Minibinder designs against GemA protein from Nostocaceae

Target sequence: MNTEEVAEKRRNLLARIHILKKDKEIDDATYRFLLQEYFQVDSAKDLSETDLEKFASALMTFRRVKSKVISGQNRLILILWGKLYEQGKTGSGSRQSLNRWIKRQTGVERMEWLDSSQKAKLIEALKAWVRRWKPDSN

Starting binder sequence: EEEEDDFDDFEDADFDDDDSDDDGFFAFLASLSPSDITYFFRMLDHEERSAIIQAMAKFAAKHGASAQTRRVFRIFVSVFFEDA

A model of the two together, with the target as the first chain:
């Protein structure tokens, strides 16, 4: 690849990143945060070609977020479920296995459909489970 | 009034949807091991990951961040980029 082809590819990658930022409605604070925390740069112009490709790939996964997606209680339930999996107390740390457990406890299919009182009860049960010695597999 | 053990410190955090809730949440995450933080993030879908990244950016721009909190941010951002 000659010098002109490298420069053109670089311009196309930078243009793609700006289009992705616009289309995904990524605000300037979030855009700069990603550059600073992952790449330790202030501008996409400072990225290598490989890093520009990585940045574009990550931005493609970004979703427009206009409202809170995860409540504080939902965050805590997810943390405790992951902790149980790390402790070897559950066979899976997936969202699907969590939803199956929630259904067994409450009859509700999804964590997102629980009311605050139900979530509080699940949180206390999960905390107690995390604190107990690992039970035998049943 | 701290009858909850060191493991239960996170119960005191308010995770409602205003800006002050993120202080407690990120501080709590900073008390966890890197693997616990990673497992939590990997359970999130793309909308949830995007929401957490935006909350982190807002927090960092508004308050700055401690070294421990920046560690949490780096773990989340690494998962965001590596799983993309």
């Amino acid at each position: 690849m000659n010098t002109e082809e490298v420069a053109e590819k670089r311009r196309n990658l930078l243009a793609r990143i700006h289009i992705l930022k616009k289309d995904k409605e990524i605000d300037d604070a979030t855009y700069r945060f990603l550059l600073q925390e992952y790449f330790q740069v202030d501008s996409a112009k400072d990225l290598s070609e490989t890093d520009l490709e990585k940045f574009a790939s990550a931005l493609m996964t970004f979703r427009r977020v206009k409202s809170k997606v995860i409540s504080g209680q939902n965050r805590l339930i997810l943390i405790l479920w992951g902790k149980l999996y790390e402790q070897g107390k559950t066979g899976s740390g997936s969202r699907q296995s969590l939803n199956r457990w929630i259904k067994r406890q409450t009859g509700v299919e999804r964590m997102e459909w629980l009311d605050s009182s139900q979530k509080a009860k699940l949180i206390e049960a999960l905390k107690a489970w995390v604190r107990r010695w690992k039970p035998d597999s049943n | 009034e701290e009858e909850e053990d060191d493991f239960d410190d996170f119960e005191d955090a308010d995770f409602d949807d205003d800006d002050s809730d993120d202080d407690g949440f990120f501080a709590f995450l900073a008390s966890l091991s890197p693997s616990d933080i990673t497992y939590f993030f990997r359970m999130l879908d793309h909308e949830e990951r995007s929401a957490i990244i935006q909350a982190m950016a807002k927090f960092a721009a508004k308050h700055g961040a401690s070294a421990q909190t920046r560690r949490v941010f780096r773990i989340f951002v690494s998962v965001f980029f590596e799983d993309a």

The site is mostly helical. On one side, the binder's helices 4 and 5 cover the target's Phe33, Leu34, Tyr38 and Phe62. On the other, helices 1 to 3 lie against the target's Leu76, Leu78, Ile79 and Leu80, amid several basic residues. A target loop including Val65, Val69 and Ile70 runs between them.

All structures and binding outcomes here are predicted, not measured. Each design is compared with the parent sequence, the best one so far. Mutated residues belong to the binder, and the residues they contact belong to the target.

Design 1. D14E, Y39H and A67E are made together. Tyr39 in helix 3 rests on Gly82, Tyr85 and Glu86, while Asp14 and Ala67 have no lasting contacts. The variant is a keeper, predicted to bind better, and becomes the parent sequence. His39 gives up Glu86 and hydrogen-bonds to the backbone of Gly93. That bond may help, but no mutation is tested alone.

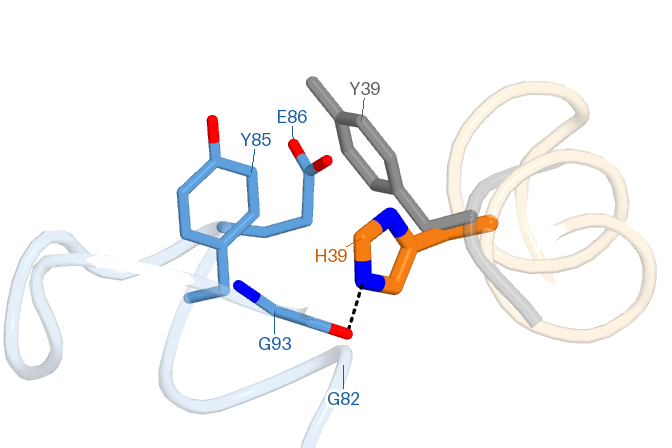
Y39H beside target Gly82, Tyr85, Glu86 and Gly93, with the old side chain gray, the new one orange and the target blue. These views use one predicted model apiece and draw its polar contacts as dashes; some don't hold up in repeat predictions, and the text doesn't count them.

Design 2. M43L changes a helix 3 methionine that touches Leu78, Trp81 and Leu98 and hydrogen-bonds through its backbone to Arg95. Binding is expected to stay level, so the parent sequence stands. Leucine keeps Leu78, Trp81 and the backbone bond, suggesting that a similar hydrophobic side chain serves equally well.

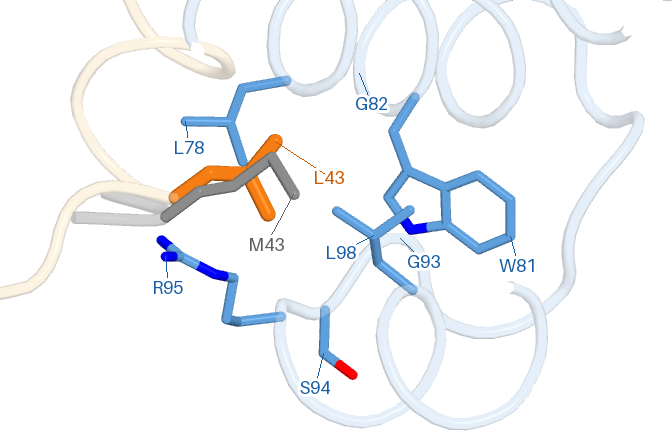
M43L with target Leu78, Trp81, Arg95 and Leu98.

Design 3. E11H, M43V and V77H alter Glu11, which lies against Lys127, Met43 beside Leu78, and Val77, which sits on Phe33, Glu37 and Tyr38. Per the model, they probably lower affinity sharply and are discarded. His11 only grazes Lys127, Val43 loses Leu98, and His77 keeps only Tyr38. A bulky, polar imidazole may fit poorly at 77, though the blame cannot be apportioned.

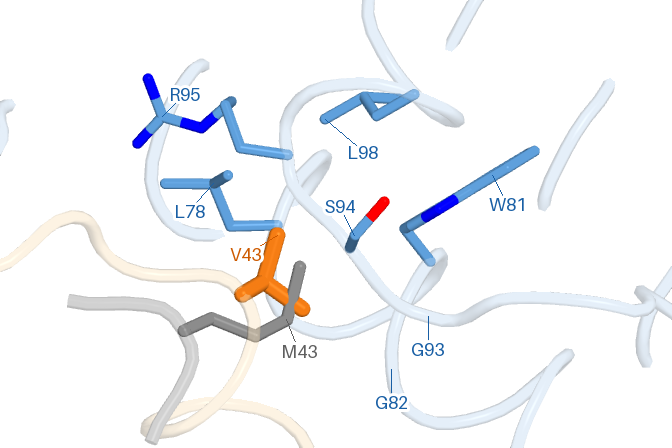
M43V with target Leu78, Trp81 and Leu98.

Design 4. E48D, R70L and F81M replace Glu48 and Arg70, salt-bridged to Arg95 and Glu37 respectively, and Phe81, nestled among Leu34, Tyr38, Phe39, Lys54, Phe55 and Ala58. Of parent sequence and variant, the better predicted binder is the parent. Both salt bridges disappear, and Met81 misses Phe39 and Lys54. Lost charge pairing and thinner aromatic packing could both contribute.

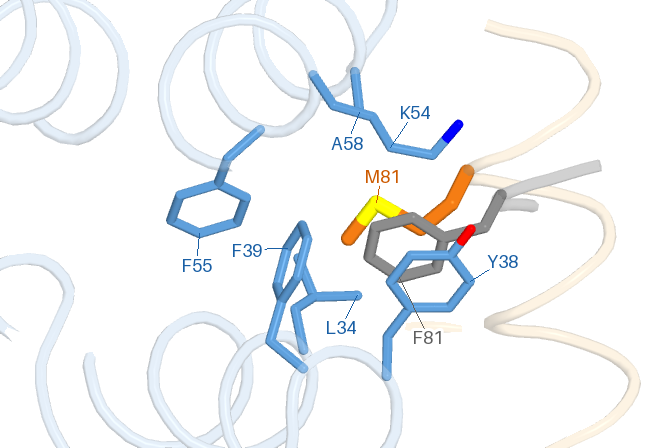
F81M with target Tyr38, Phe39, Lys54 and Phe55.

Design 5. M43Y, S50Y and Q54F put aromatic rings at Met43, beside Leu78 and Trp81, at Ser50, which hydrogen-bonds to the Arg63 backbone, and at Gln54, against Phe62 and Val65. Modelled binding falls far short of the parent sequence, which is retained. No reliable binding pose emerges, so crowding by the rings is only a guess.

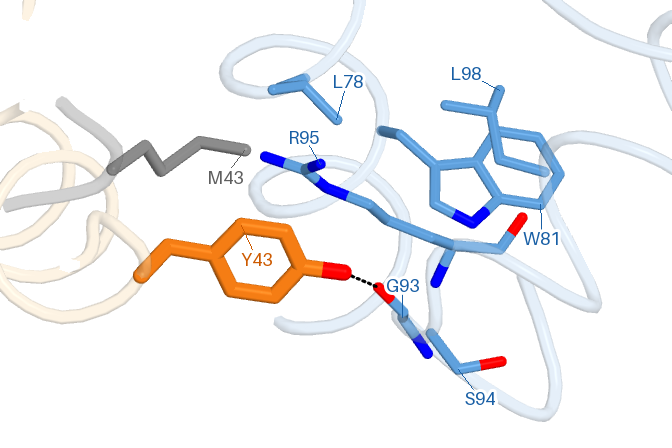
M43Y with target Leu78, Trp81 and Arg95.

Design 6. F10Q, E11Q, I53Q and A84M change residues that touch Leu76, Lys127, the Phe33 and Leu34 pair, and Ala58, respectively. The variant is dropped, with much worse predicted binding. The model cannot place the binder with confidence. A polar glutamine at 53 may suit the hydrophobic surface poorly, but any of the mutations could be responsible.

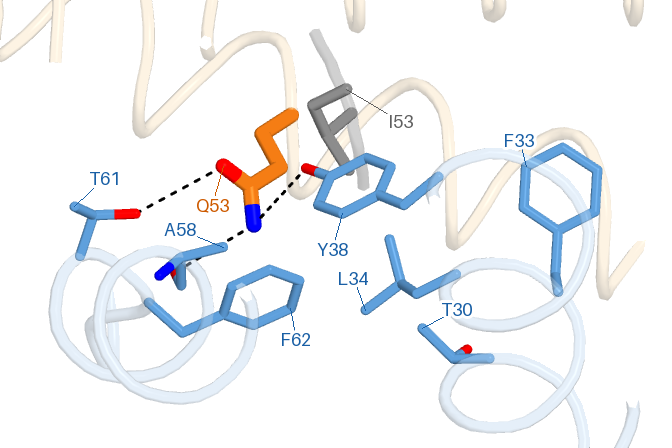
I53Q with target Phe33, Leu34 and Phe62.

Design 7. A51E lengthens a helix 4 alanine that touches Val65. Binding is expected to increase, and the variant becomes the parent sequence. Glu51 lies along Lys68 and Val69 and hydrogen-bonds to the backbone of Val69 and Ile70. Its carboxylate probably accepts bonds from loop amides, which alanine's methyl group cannot do. Here the gain belongs to a single mutation.

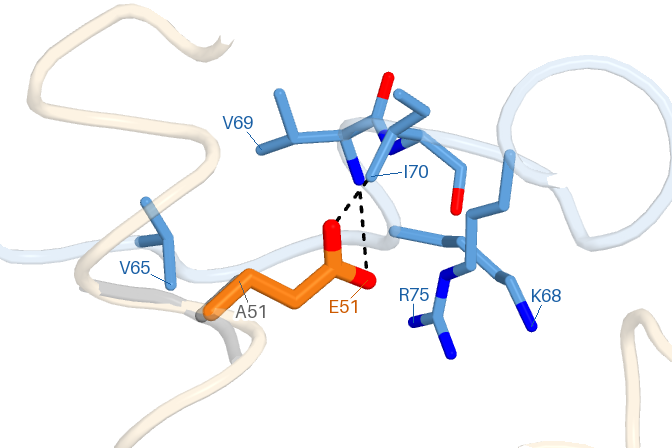
A51E with target Val65, Lys68, Val69 and Ile70.

Design 8. D12E, E48A and F73M affect Asp12, which has no stable contact, Glu48, which touches Val69 and Ile70 and pairs with Arg95, and Phe73, on Phe33 and Glu37. The model suggests lower affinity, so the parent sequence stays. Ala48 merely brushes Ile70, Met73 keeps only Phe33, and the binder shifts. As in design 4, losing the bridge to Arg95 is a plausible cause.

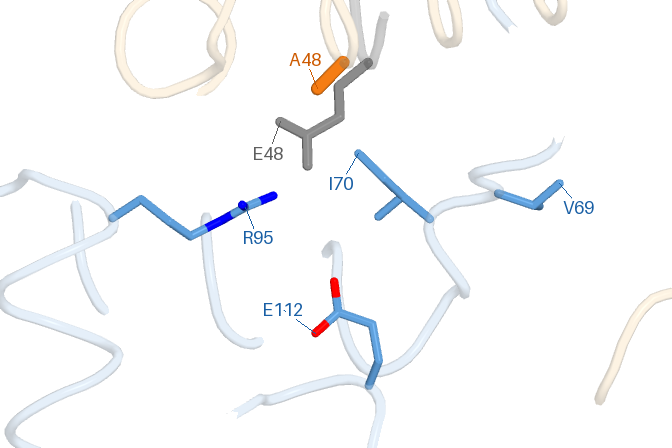
E48A with target Val69, Ile70, Arg95 and Glu112.

Design 9. A60M, A61D, V77A and F80I rework helices 4 and 5. Ala60 touches Phe33, Ala61 has no steady partner, Val77 meets Phe33, Glu37 and Tyr38, and Phe80 meets Leu34, Ala58 and Phe62. The better predicted binder is the variant, which becomes the parent sequence. Met60 stays on Phe33, Asp61 forms a salt bridge with Arg32, Ala77 keeps Tyr38, and Ile80 keeps Ala58 and Phe62. The new charge pair may help, and the smaller side chains may let the helices settle, but the credit is joint.

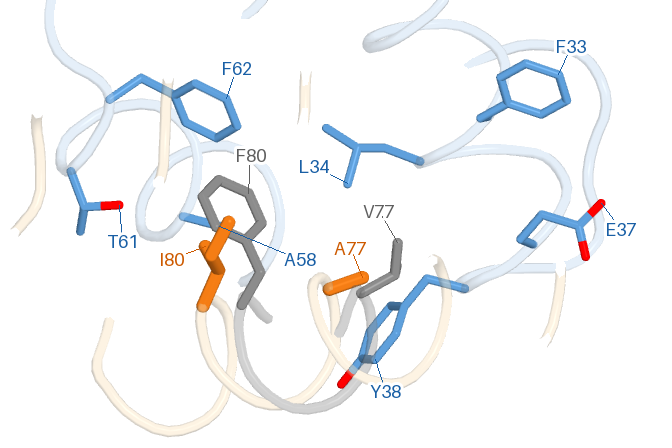
F80I and V77A with target Phe33, Leu34, Tyr38, Ala58 and Phe62.

Design 10. F10A, D36Q and M43E replace Phe10, now on Leu80 and Lys83, Asp36, salt-bridged to Lys83, and Met43, on Leu78. Predicted binding parallels the parent sequence, which is kept. Ala10 loses contact, Gln36 hydrogen-bonds to Glu86, and Glu43 leaves Leu78 but adds a bond to the Arg95 backbone. New polar contacts may offset the lost packing.

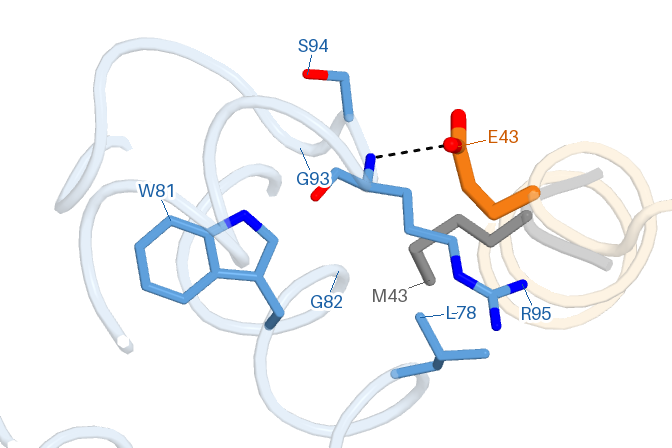
M43E with target Leu78, Ser94 and Arg95.

Design 11. D6A, E14Y, S35D and A57H come together. Asp6 has no lasting contact, Glu14 now pairs with Lys127, Ser35 grazes Glu86, and Ala57 fits against Ala29, Thr30 and Phe33. The variant is predicted to bind worse and is set aside. Tyr14 loses the salt bridge, Asp35 places negative charge beside Glu86, and His57 loses Thr30. The binder's Asp61 also parts from Arg32, so poorer electrostatics may explain the decline.

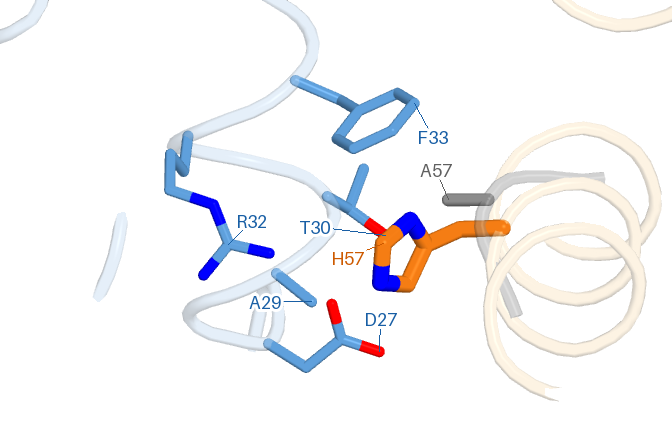
A57H with target Ala29, Thr30, Arg32 and Phe33.

Design 12. E2N removes a charge near the binder's N-terminus, where Glu2 has no steady partner. Expected binding stays level, and the mutation is not carried forward. Asn2 also makes no lasting contact, so the position probably lies outside the interface.

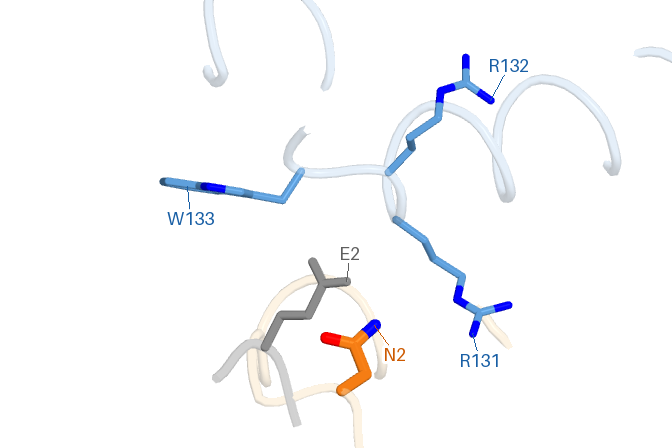
E2N with target Arg131, Arg132 and Trp133.

Design 13. D18E extends a loop aspartate that just brushes Lys68. Per the model, it probably does not alter affinity, and the parent sequence stands. Glu18 touches Lys68 just as lightly, so the extra length apparently adds nothing.

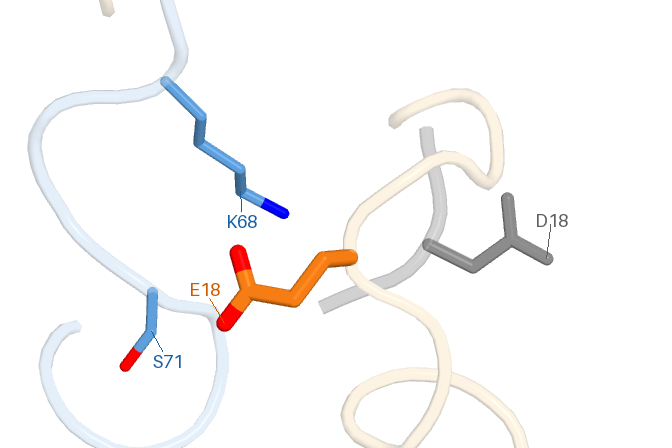
D18E with target Lys68 and Ser71.

Design 14. F7L, D8N, E48D and E51D are combined. Phe7 rests on Leu80, Val130 and Arg131, Asp8 grazes Arg131, Glu48 pairs with Arg95, and Glu51 bonds to the loop backbone and now to Arg75. The better predicted binder is the parent sequence, which stays. The pose moves, Leu7, Asn8 and Asp48 have no stable contacts, and Asp51 loses its hydrogen bonds and salt bridge. Aspartate keeps the charge but seems too short at 48 and 51, although losing Phe7 may also matter.

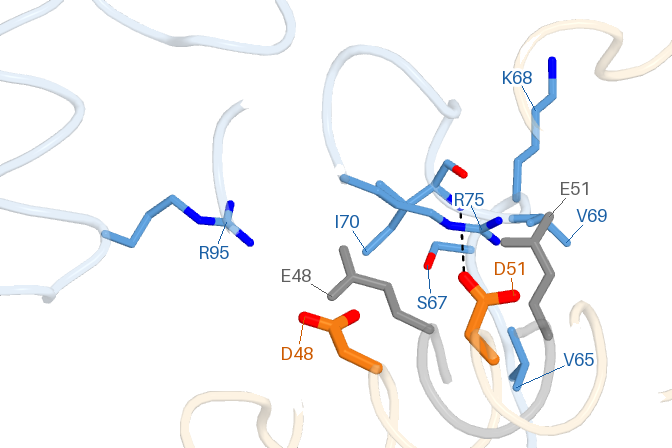
E51D and E48D with target Val69, Ile70, Arg75 and Arg95.

Design 15. E47S shortens a helix 4 glutamate lying against Arg63 and Val69. Modelled binding matches the parent sequence, which is unchanged. Ser47 keeps only Arg63. Glu47 has no salt bridge to lose, which may explain the tolerance.

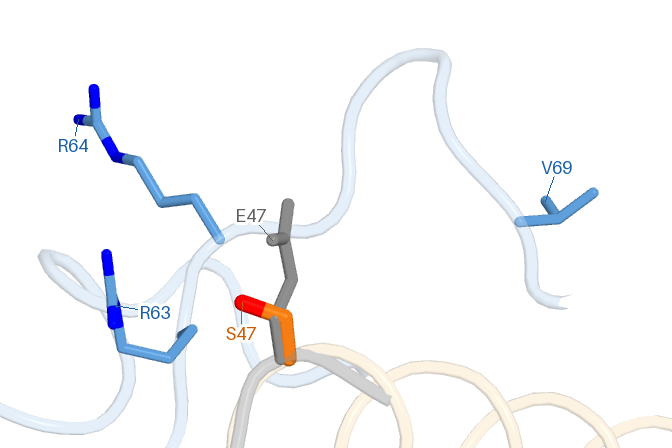
E47S with target Arg63, Arg64 and Val69.

Design 16. R74G removes a helix 5 side chain that forms a salt bridge with Glu37. The prediction is no gain and no loss, so Arg74 stays. Gly74 hardly touches Glu37. The bridge may be redundant, since the binder's Arg70 pairs with the same glutamate.

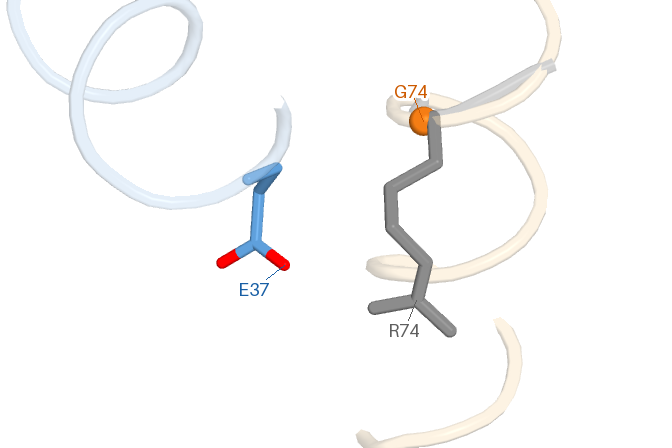
R74G with target Glu37.

Design 17. D5R, H39D, M43E and F81V change Asp5, which grazes Arg131, His39 on Tyr85 and Glu86, Met43 on Leu78, and Phe81 in its aromatic pocket. Binding is expected to decrease greatly, and the variant is discarded. Arg5 and Asp39 make no lasting contact, Glu43 only skims Ser94 and Arg95, and Val81 loses Phe55 and Ala58. M43E is tolerated in design 10, so an underfilled pocket or an acid near Glu86 is the likelier cause.

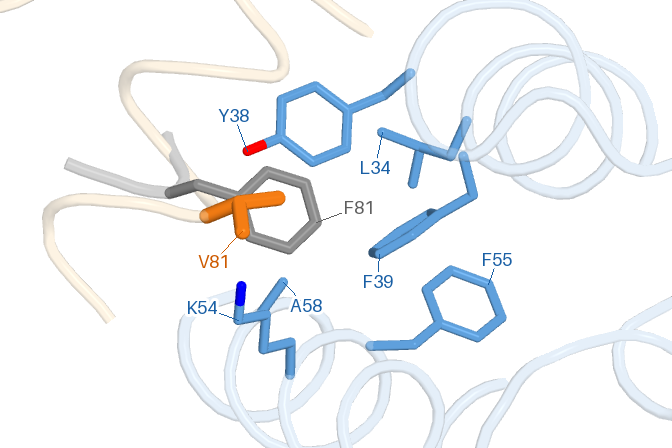
F81V with target Tyr38, Phe39, Lys54, Phe55 and Ala58.

The best sequence overall is design 9, which carries D14E, Y39H, A51E, A60M, A61D, A67E, V77A and F80I. It has a confidently modelled interface and is predicted to bind far better than the start.

Final binder sequence: EEEEDDFDDFEDAEFDDDDSDDDGFFAFLASLSPSDITHFFRMLDHEERSEIIQAMAKFMDKHGASEQTRRVFRIFASVIFEDA

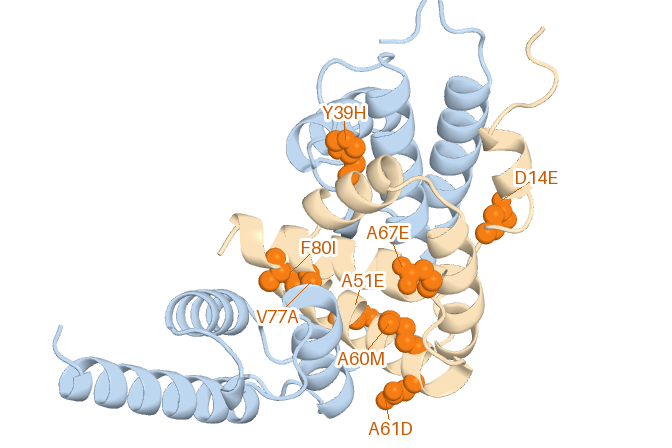
The final complex, with the target pale blue, the binder pale orange and side chains that differ from the start as orange spheres.

Against this target, the predictions most clearly favor glutamate at binder position 51, long enough to reach the backbone of the target's Val69 and Ile70. Evidence from combined mutations also favors the binder's Glu48 opposite Arg95, Phe81 in the pocket lined by Tyr38, Phe39 and Phe55, and His39 beside Tyr85. Around the target's Phe33 and Tyr38, the favored combination is Met60, Ala77 and Ile80 on the binder, with Asp61 facing Arg32. The binder's Phe25, Phe28 and Phe40 cover the target's Ile79, though none is varied.

Binder positions 2, 18, 47 and 74 tolerate the substitutions tried, and 43 accepts leucine. The predictions argue against shortening Glu48 or Glu51, shrinking Phe81, adding acids beside the target's Glu86, putting polar residues at binder positions 53 or 77, and adding bulky rings at 50, 54 or 57. Each of these cautions rests on designs with several mutations at once.